Target, a bacterial HicB family protein: MKFTALIRQEGKLFSSLCLELDVASTGATAEEAKSNLIEAIELYLEEATEEEVTTRYQPYSLVAPLEVKVG

Starting binder, a nanobody numbered sequentially along its chain: QVQLVESGGGLVQAGGSLRLSCAASGFSIRFYTLYWYRQAPGKEREWVAAINMGGTRTEYADSVKGRFTISRDNAKNTVYLQMNSLKPEDTAVYYCYVLSIDGYWGQGTQVTVSA

Structure prediction before any mutation:
């Protein structure tokens, strides 16, 4: 399965968020935050019921660049 | 309605201990990573601790490592921060946070550590 990770640096910590499942993790580096998020997603899918996944899952997540005019 | 409510703050002398609680309502914390942040007057909010949804991984800012312990009790829908060996530099408003698309912050609880 494929998911979308949003990774941000928050001070000395990187956060990672799965946009489709609303599952989050952290790491000392961006790569570690990504690896920890994969683990969190796998744990969620192993433990969550089909009903919980259906309620929580948003299959149409995407990240896109925008170009705007600033007055 | 989603709410996070922190409690357990107060005035304590340096070297003392406090235990903060954050009670969640309107949702279950079971499948969320939980965080503590703090904000001292005139400073930016800074991350303090994190605990994964399984409770098997905890992470701490260097400034609190070895002194603070984050824990969770999913049955009570509550996350905790045990703060030991408190220093005046730990004086801040402490917030619990759920990292989510919507993002949920508590109202904060004041911790004041006197010299």
């Amino acid at each position: 399965m494929k998911f979308t990770a949003l990774i941000r640096q928050e001070g000395k910590l990187f956060s990672s968020l799965c946009l489709e499942l609303d599952v989050a993790s952290t790491g000392a580096t961006a790569e570690e935050a990504k690896s920890n998020l994969i683990e969190a997603i796998e744990l969620y899918l192993e433990e969550a019921t089909e009903e919980e996944v259906t309620t929580r899952y948003q299959p149409y997540s995407l990240v896109a660049p925008l170009e705007v005019k600033v007055g | 309605q989603v709410q996070l409510v922190e409690s357990g703050g107060g005035l304590v002398q340096a070297g003392g201990s406090l235990r903060l609680s954050c009670a969640a309502s309107g949702f279950s914390i079971r499948f969320y990573t939980l965080y503590w942040y703090r904000q001292a007057p005139g400073k930016e909010r800074e991350w303090v601790a994190a605990i994964n949804m399984g409770g098997t991984r905890t992470e701490y800012a260097d400034s609190v490592k070895g002194r603070f312990t984050i824990s969770r009790d999913n049955a009570k829908n509550t996350v905790y921060l045990q703060m030991n060996s408190l220093k005046p530099e730990d004086t801040a408003v402490y917030y619990c946070y759920v990292l989510s698309i919507d993002g949920y912050w508590g109202q904060g609880t004041q911790v004041t550590v006197s010299a």

The site spans target strands carrying E10, L13 and D22 to T26, and helices carrying N36 to E47, E52 and R56. The binder's CDR1 and CDR2 loops reach the helices, while CDR3 and parts of CDR1 and the framework meet the strands. All structures and binding outcomes here come from computation, not measurement. Each variant is compared with the reference, the best design so far.

## Position 59

Binder E59, in CDR2, only grazes target L13 and T26. Does the shorter, neutral side chain of E59N make a difference?

Predicted binding is about the same, so the reference stays. N59 rests against target L13 and hydrogen-bonds to T26, but binder F31 loses its backbone hydrogen bond to target R56, which may offset the gain.

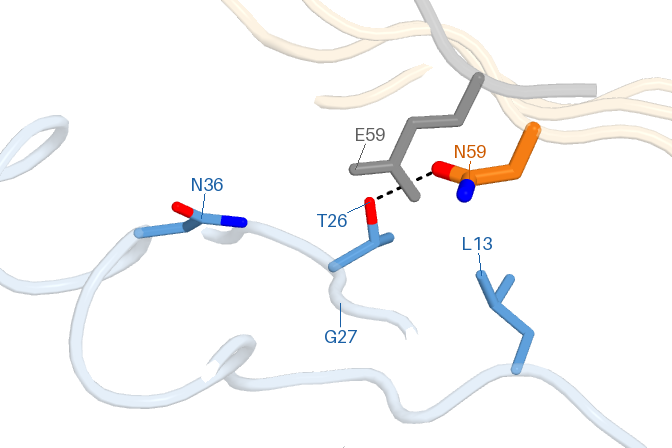
E59N near target L13 and T26, with the old side chain gray, the new one orange and target residues blue. Dashes in these pictures mark polar contacts in a single prediction; the description keeps to bonds found in a majority of the models.

## Position 100

Binder S100, in CDR3, hydrogen-bonds to target D22. What happens with S100D?

The variant is a poorer predicted binder and is dropped. It has no reliable modelled pose, but repulsion between neighboring carboxylates is a likely cause.

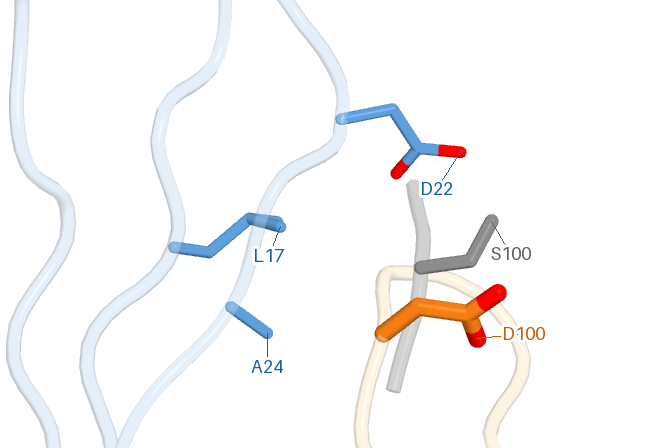
S100D beside target L17, D22 and A24.

## Position 32

Binder Y32, in CDR1, lies against target R56. How does Y32E, exchanging the ring for an acid, fare?

It gives a better predicted binder and becomes the reference. E32 forms a salt bridge with target R56. That pairing apparently outweighs losses elsewhere: binder F31 lets go of target E52 and R56, and binder S100 loses its hydrogen bond to target D22.

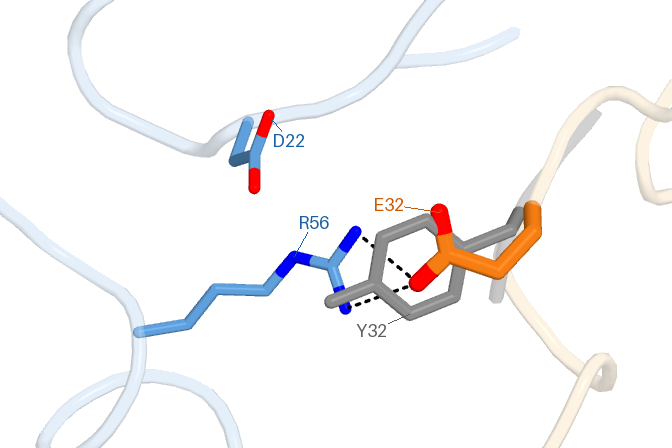
Y32E with target D22 and R56.

## Position 52

Binder N52, in CDR2, makes no lasting contact with the target. Does adding a charge through N52D matter?

Predicted binding hardly moves, and the edit is not kept. D52 also finds no steady partner, which probably explains the indifference.

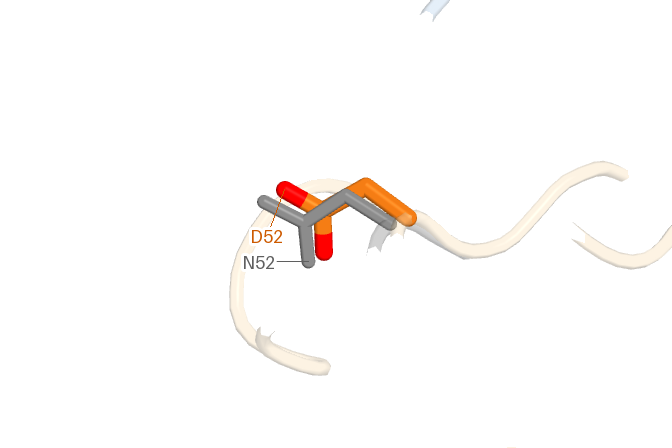
N52D, with no target residue near enough to draw.

## Positions 31 and 59

Binder F31, in CDR1, sits against target Y44, E47 and A48, while binder E59 now touches target L13. What do F31V and E59V do together?

The result, a far poorer predicted binder, is discarded. No dependable pose emerges. Valine may be too short to replace the ring at 31, though either edit could be responsible.

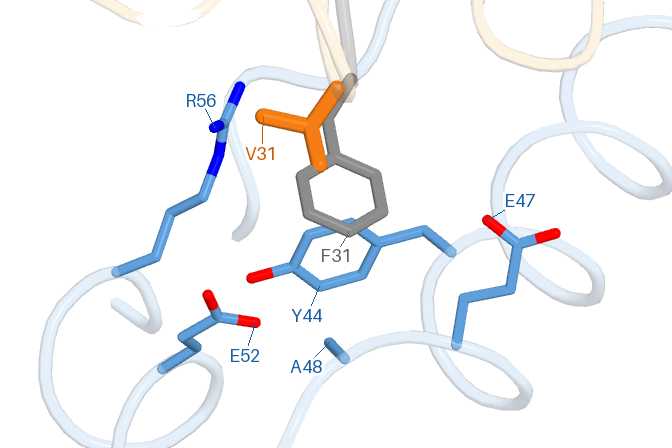
F31V with target Y44, E47 and A48.

## Positions 52 and 57

Binder R57, in CDR2, packs and hydrogen-bonds with target N36 and forms a salt bridge with E39; binder N52 still lacks a partner. What comes of combining N52D and R57H?

This is a better predicted binder, and both edits enter the reference. H57 hydrogen-bonds to target N36 and E39, and D52 to target S25. Binder W47, A50 and E59 gain packing against target E10, T26 and G27 respectively, while binder Y35 leaves target T26. The compact histidine may let the loop settle closer, but its effect cannot be separated from that of D52.

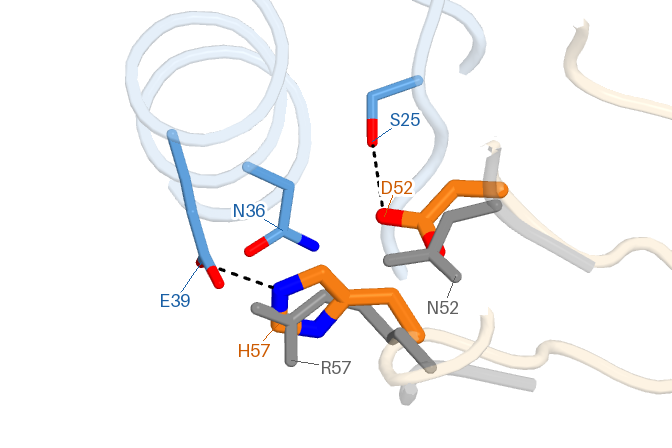
R57H and N52D with target S25, N36 and E39.

## Position 100 again

Binder S100 now only brushes target L17 and D22. Does the extra methyl group of S100T count?

The variant is an equally good predicted binder, leaving the reference unchanged. T100 stays just as peripheral, so the methyl seems to add little, although binder H57 gains packing against target E39.

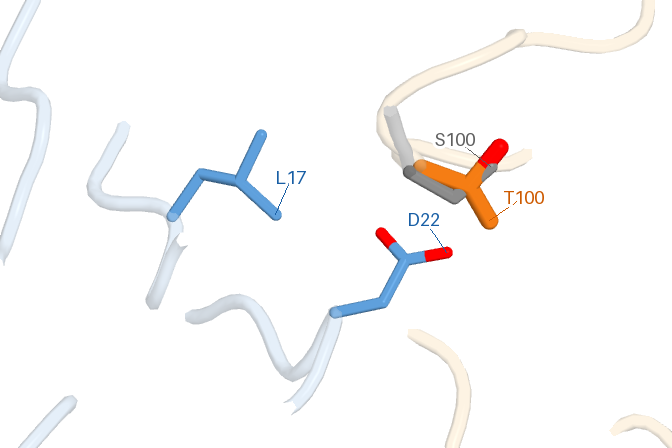
S100T near target L17 and D22.

## Position 31

The ring of binder F31 still covers target Y44, E47 and A48. How does the polar amide of F31Q compare?

It makes a far poorer predicted binder, with no trustworthy pose, and is set aside. This lone edit suggests that the helical patch depends on a broad, nonpolar partner.

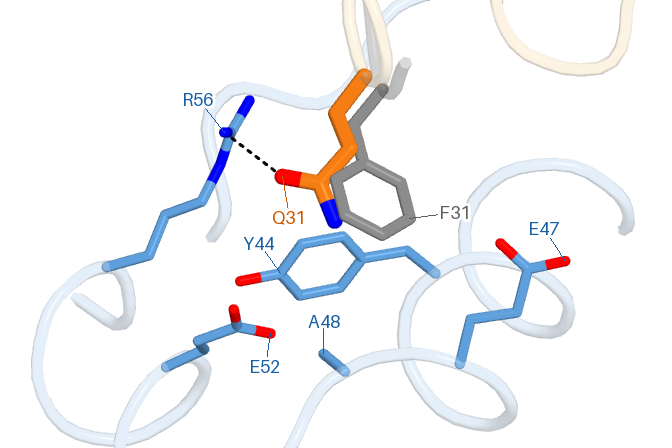
F31Q with target Y44, E47 and A48.

## Position 50

Binder A50, at the start of CDR2, touches target T26. What does A50P bring?

A far better predicted binder results, and it takes over as the reference. P50 contacts both target L13 and T26, and binder Y35 regains target T26. The small ring probably fills a gap against the strands and may also stiffen the binder's backbone.

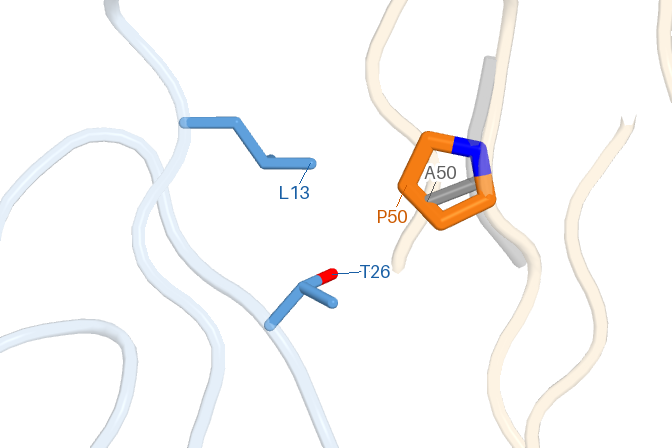
A50P with target L13 and T26.

## Positions 57 and 99

Binder H57 packs and hydrogen-bonds with target N36 and E39, and binder L99, in CDR3, rests on target A24. How do H57R and L99F fare together?

They yield a poorer predicted binder, and neither is kept. R57 restores the salt bridge with target E39 and F99 spreads over target S15, L17 and A24, but binder Y35 loses target T26. Either larger side chain might disturb the fit despite the added contacts.

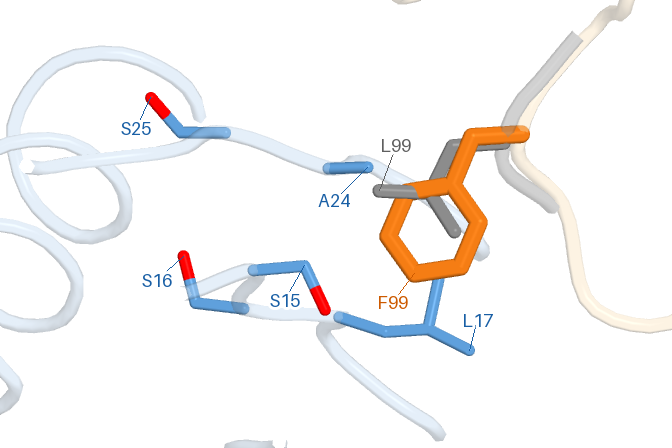
L99F with target S15, L17 and A24.

## Positions 52 and 54

In CDR2, binder D52 now just skims target S25, and binder G54 skims target L43. Do D52N and G54A shift the balance?

The variant is no better or poorer a predicted binder, so the reference holds. Both new residues remain marginal. Binder I101 gains target L17, while binder M53 loses target Y44. The charge at 52 appears dispensable, hinting that histidine mattered more in the earlier pairing.

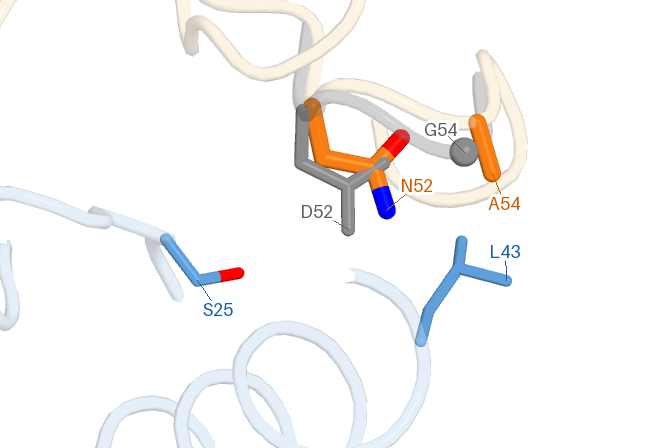
D52N and G54A with target S25 and L43.

## Positions 50 and 100

Binder P50 nestles against target L13 and T26, while binder S100 lightly touches target L17 and D22. What follows from P50W with S100W?

The pair makes a far poorer predicted binder and is rejected. No convincing pose is found. Crowding by tryptophan is plausible at either position.

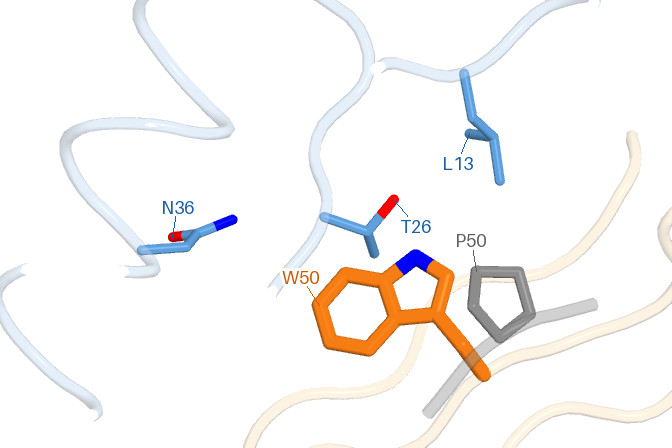
P50W with target L13, T26 and N36.

## Another look at position 100

Binder S100 remains at the fringe of target L17 and D22. Does S100T behave differently with P50 in place?

Predicted binding is again essentially level, and serine stays. T100 now packs against target D22, apparently too modest a contact to matter.

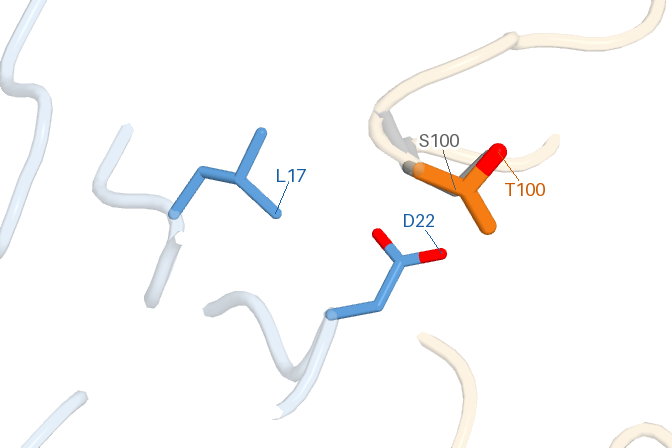
S100T beside target L17 and D22.

## Positions 31 and 32

Binder F31 lies on target Y44, E47 and A48, and binder E32 pairs with target R56. What is the effect of F31M with E32M?

This variant is a far poorer predicted binder and goes no further. M31 touches the same residues, but M32 scarcely reaches target R56, and binder R30 loses its hydrogen bond to the backbone of target E47. Losing the flat ring, the salt bridge or both could account for the drop.

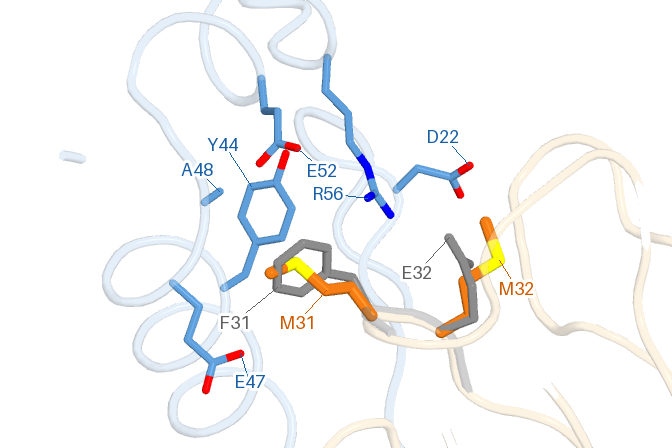
F31M and E32M with target Y44, E47, A48 and R56.

## Position 30

Binder R30, in CDR1, forms a salt bridge with target E47 and hydrogen-bonds to its backbone. How does R30K, which keeps the charge, compare?

It is a comparable predicted binder, and arginine is retained. K30 hardly meets target E47, suggesting that the arginine's bonds contribute little.

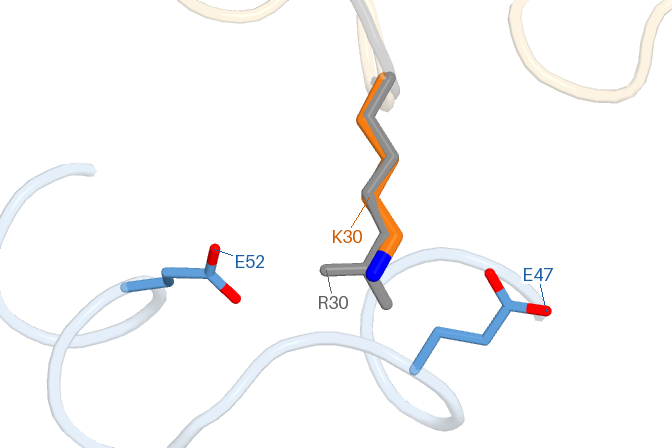
R30K near target E47 and E52.

## Positions 32 and 101

Binder E32 has its salt bridge with target R56. Binder I101, in CDR3, touches target L19 and D22, with a backbone hydrogen bond to D22. Where do E32Y and I101L lead?

Predicted binding stays about even, and so the reference stands. Y32 lies against target R56, and binder F31 recovers its backbone bond to that residue. L101 keeps target D22 but swaps L19 for L17. Since glutamate was favored at 32 earlier, these changes may compensate for its loss.

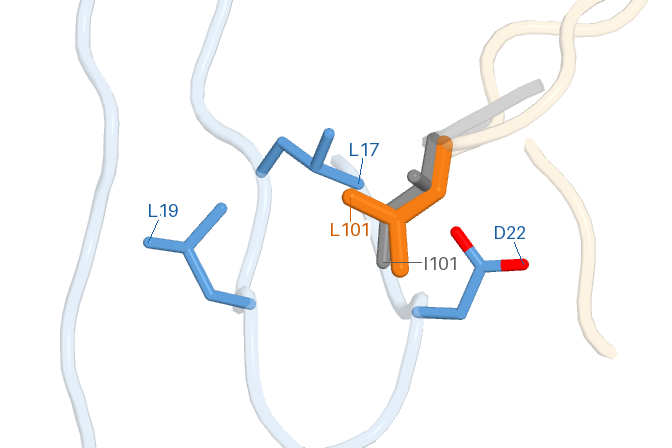
I101L with target L17, L19 and D22.

## Position 50 again

Binder P50 still contacts target L13 and T26. What does the aromatic ring of P50F do there?

It produces a far poorer predicted binder and is not adopted. F50 touches the same residues, but binder Y35 trades its packing on target L13 and T26 for a hydrogen bond to T26, and binder Y37 loses its bond to target E10. The bulk probably displaces these neighbors, and a new contact between binder I101 and target L17 does not make up for it.

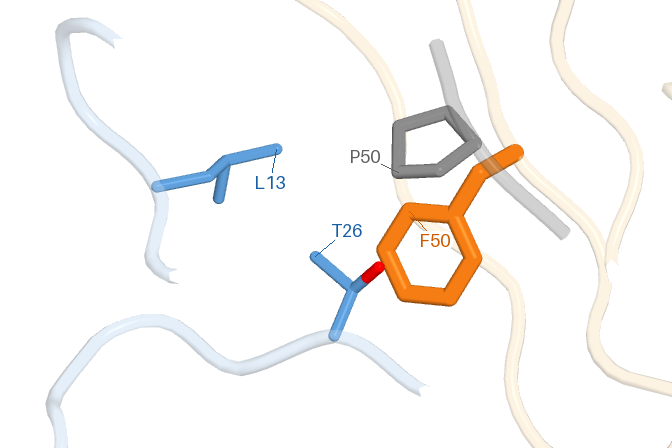
P50F with target L13 and T26.

## What the target favors

The best design carries Y32E, A50P, N52D and R57H. It is a far better predicted binder than the start, with a confidently modelled interface.

Its sequence: QVQLVESGGGLVQAGGSLRLSCAASGFSIRFETLYWYRQAPGKEREWVAPIDMGGTHTEYADSVKGRFTISRDNAKNTVYLQMNSLKPEDTAVYYCYVLSIDGYWGQGTQVTVSA

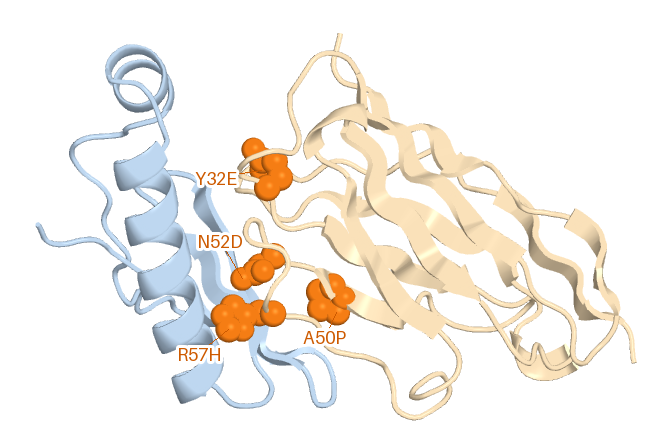
The final complex, with the target pale blue, the binder pale orange and side chains that differ from the start as orange spheres.

The predictions favor phenylalanine at binder position 31, against target Y44, E47 and A48, and a compact proline at 50, against target L13 and T26. Glutamate at 32 suits target R56, although tyrosine does as well when accompanied by L101. Histidine at 57 appears to suit target N36 and E39, but was never changed alone.

Around these, binder T33 and L99 meet target A24, and binder M53 covers target A40, L43 and Y44. Binder Y35, Y37 and W47 engage the target's E10, L13 and T26 patch, and binder I101 holds target D22 through its backbone. Conservative edits at binder positions 30, 52, 54, 59 and 100 change little in the predictions.

The computed results argue against a polar residue such as glutamine at binder position 31, a bulky aromatic at 50, and an acid at 100 beside target D22.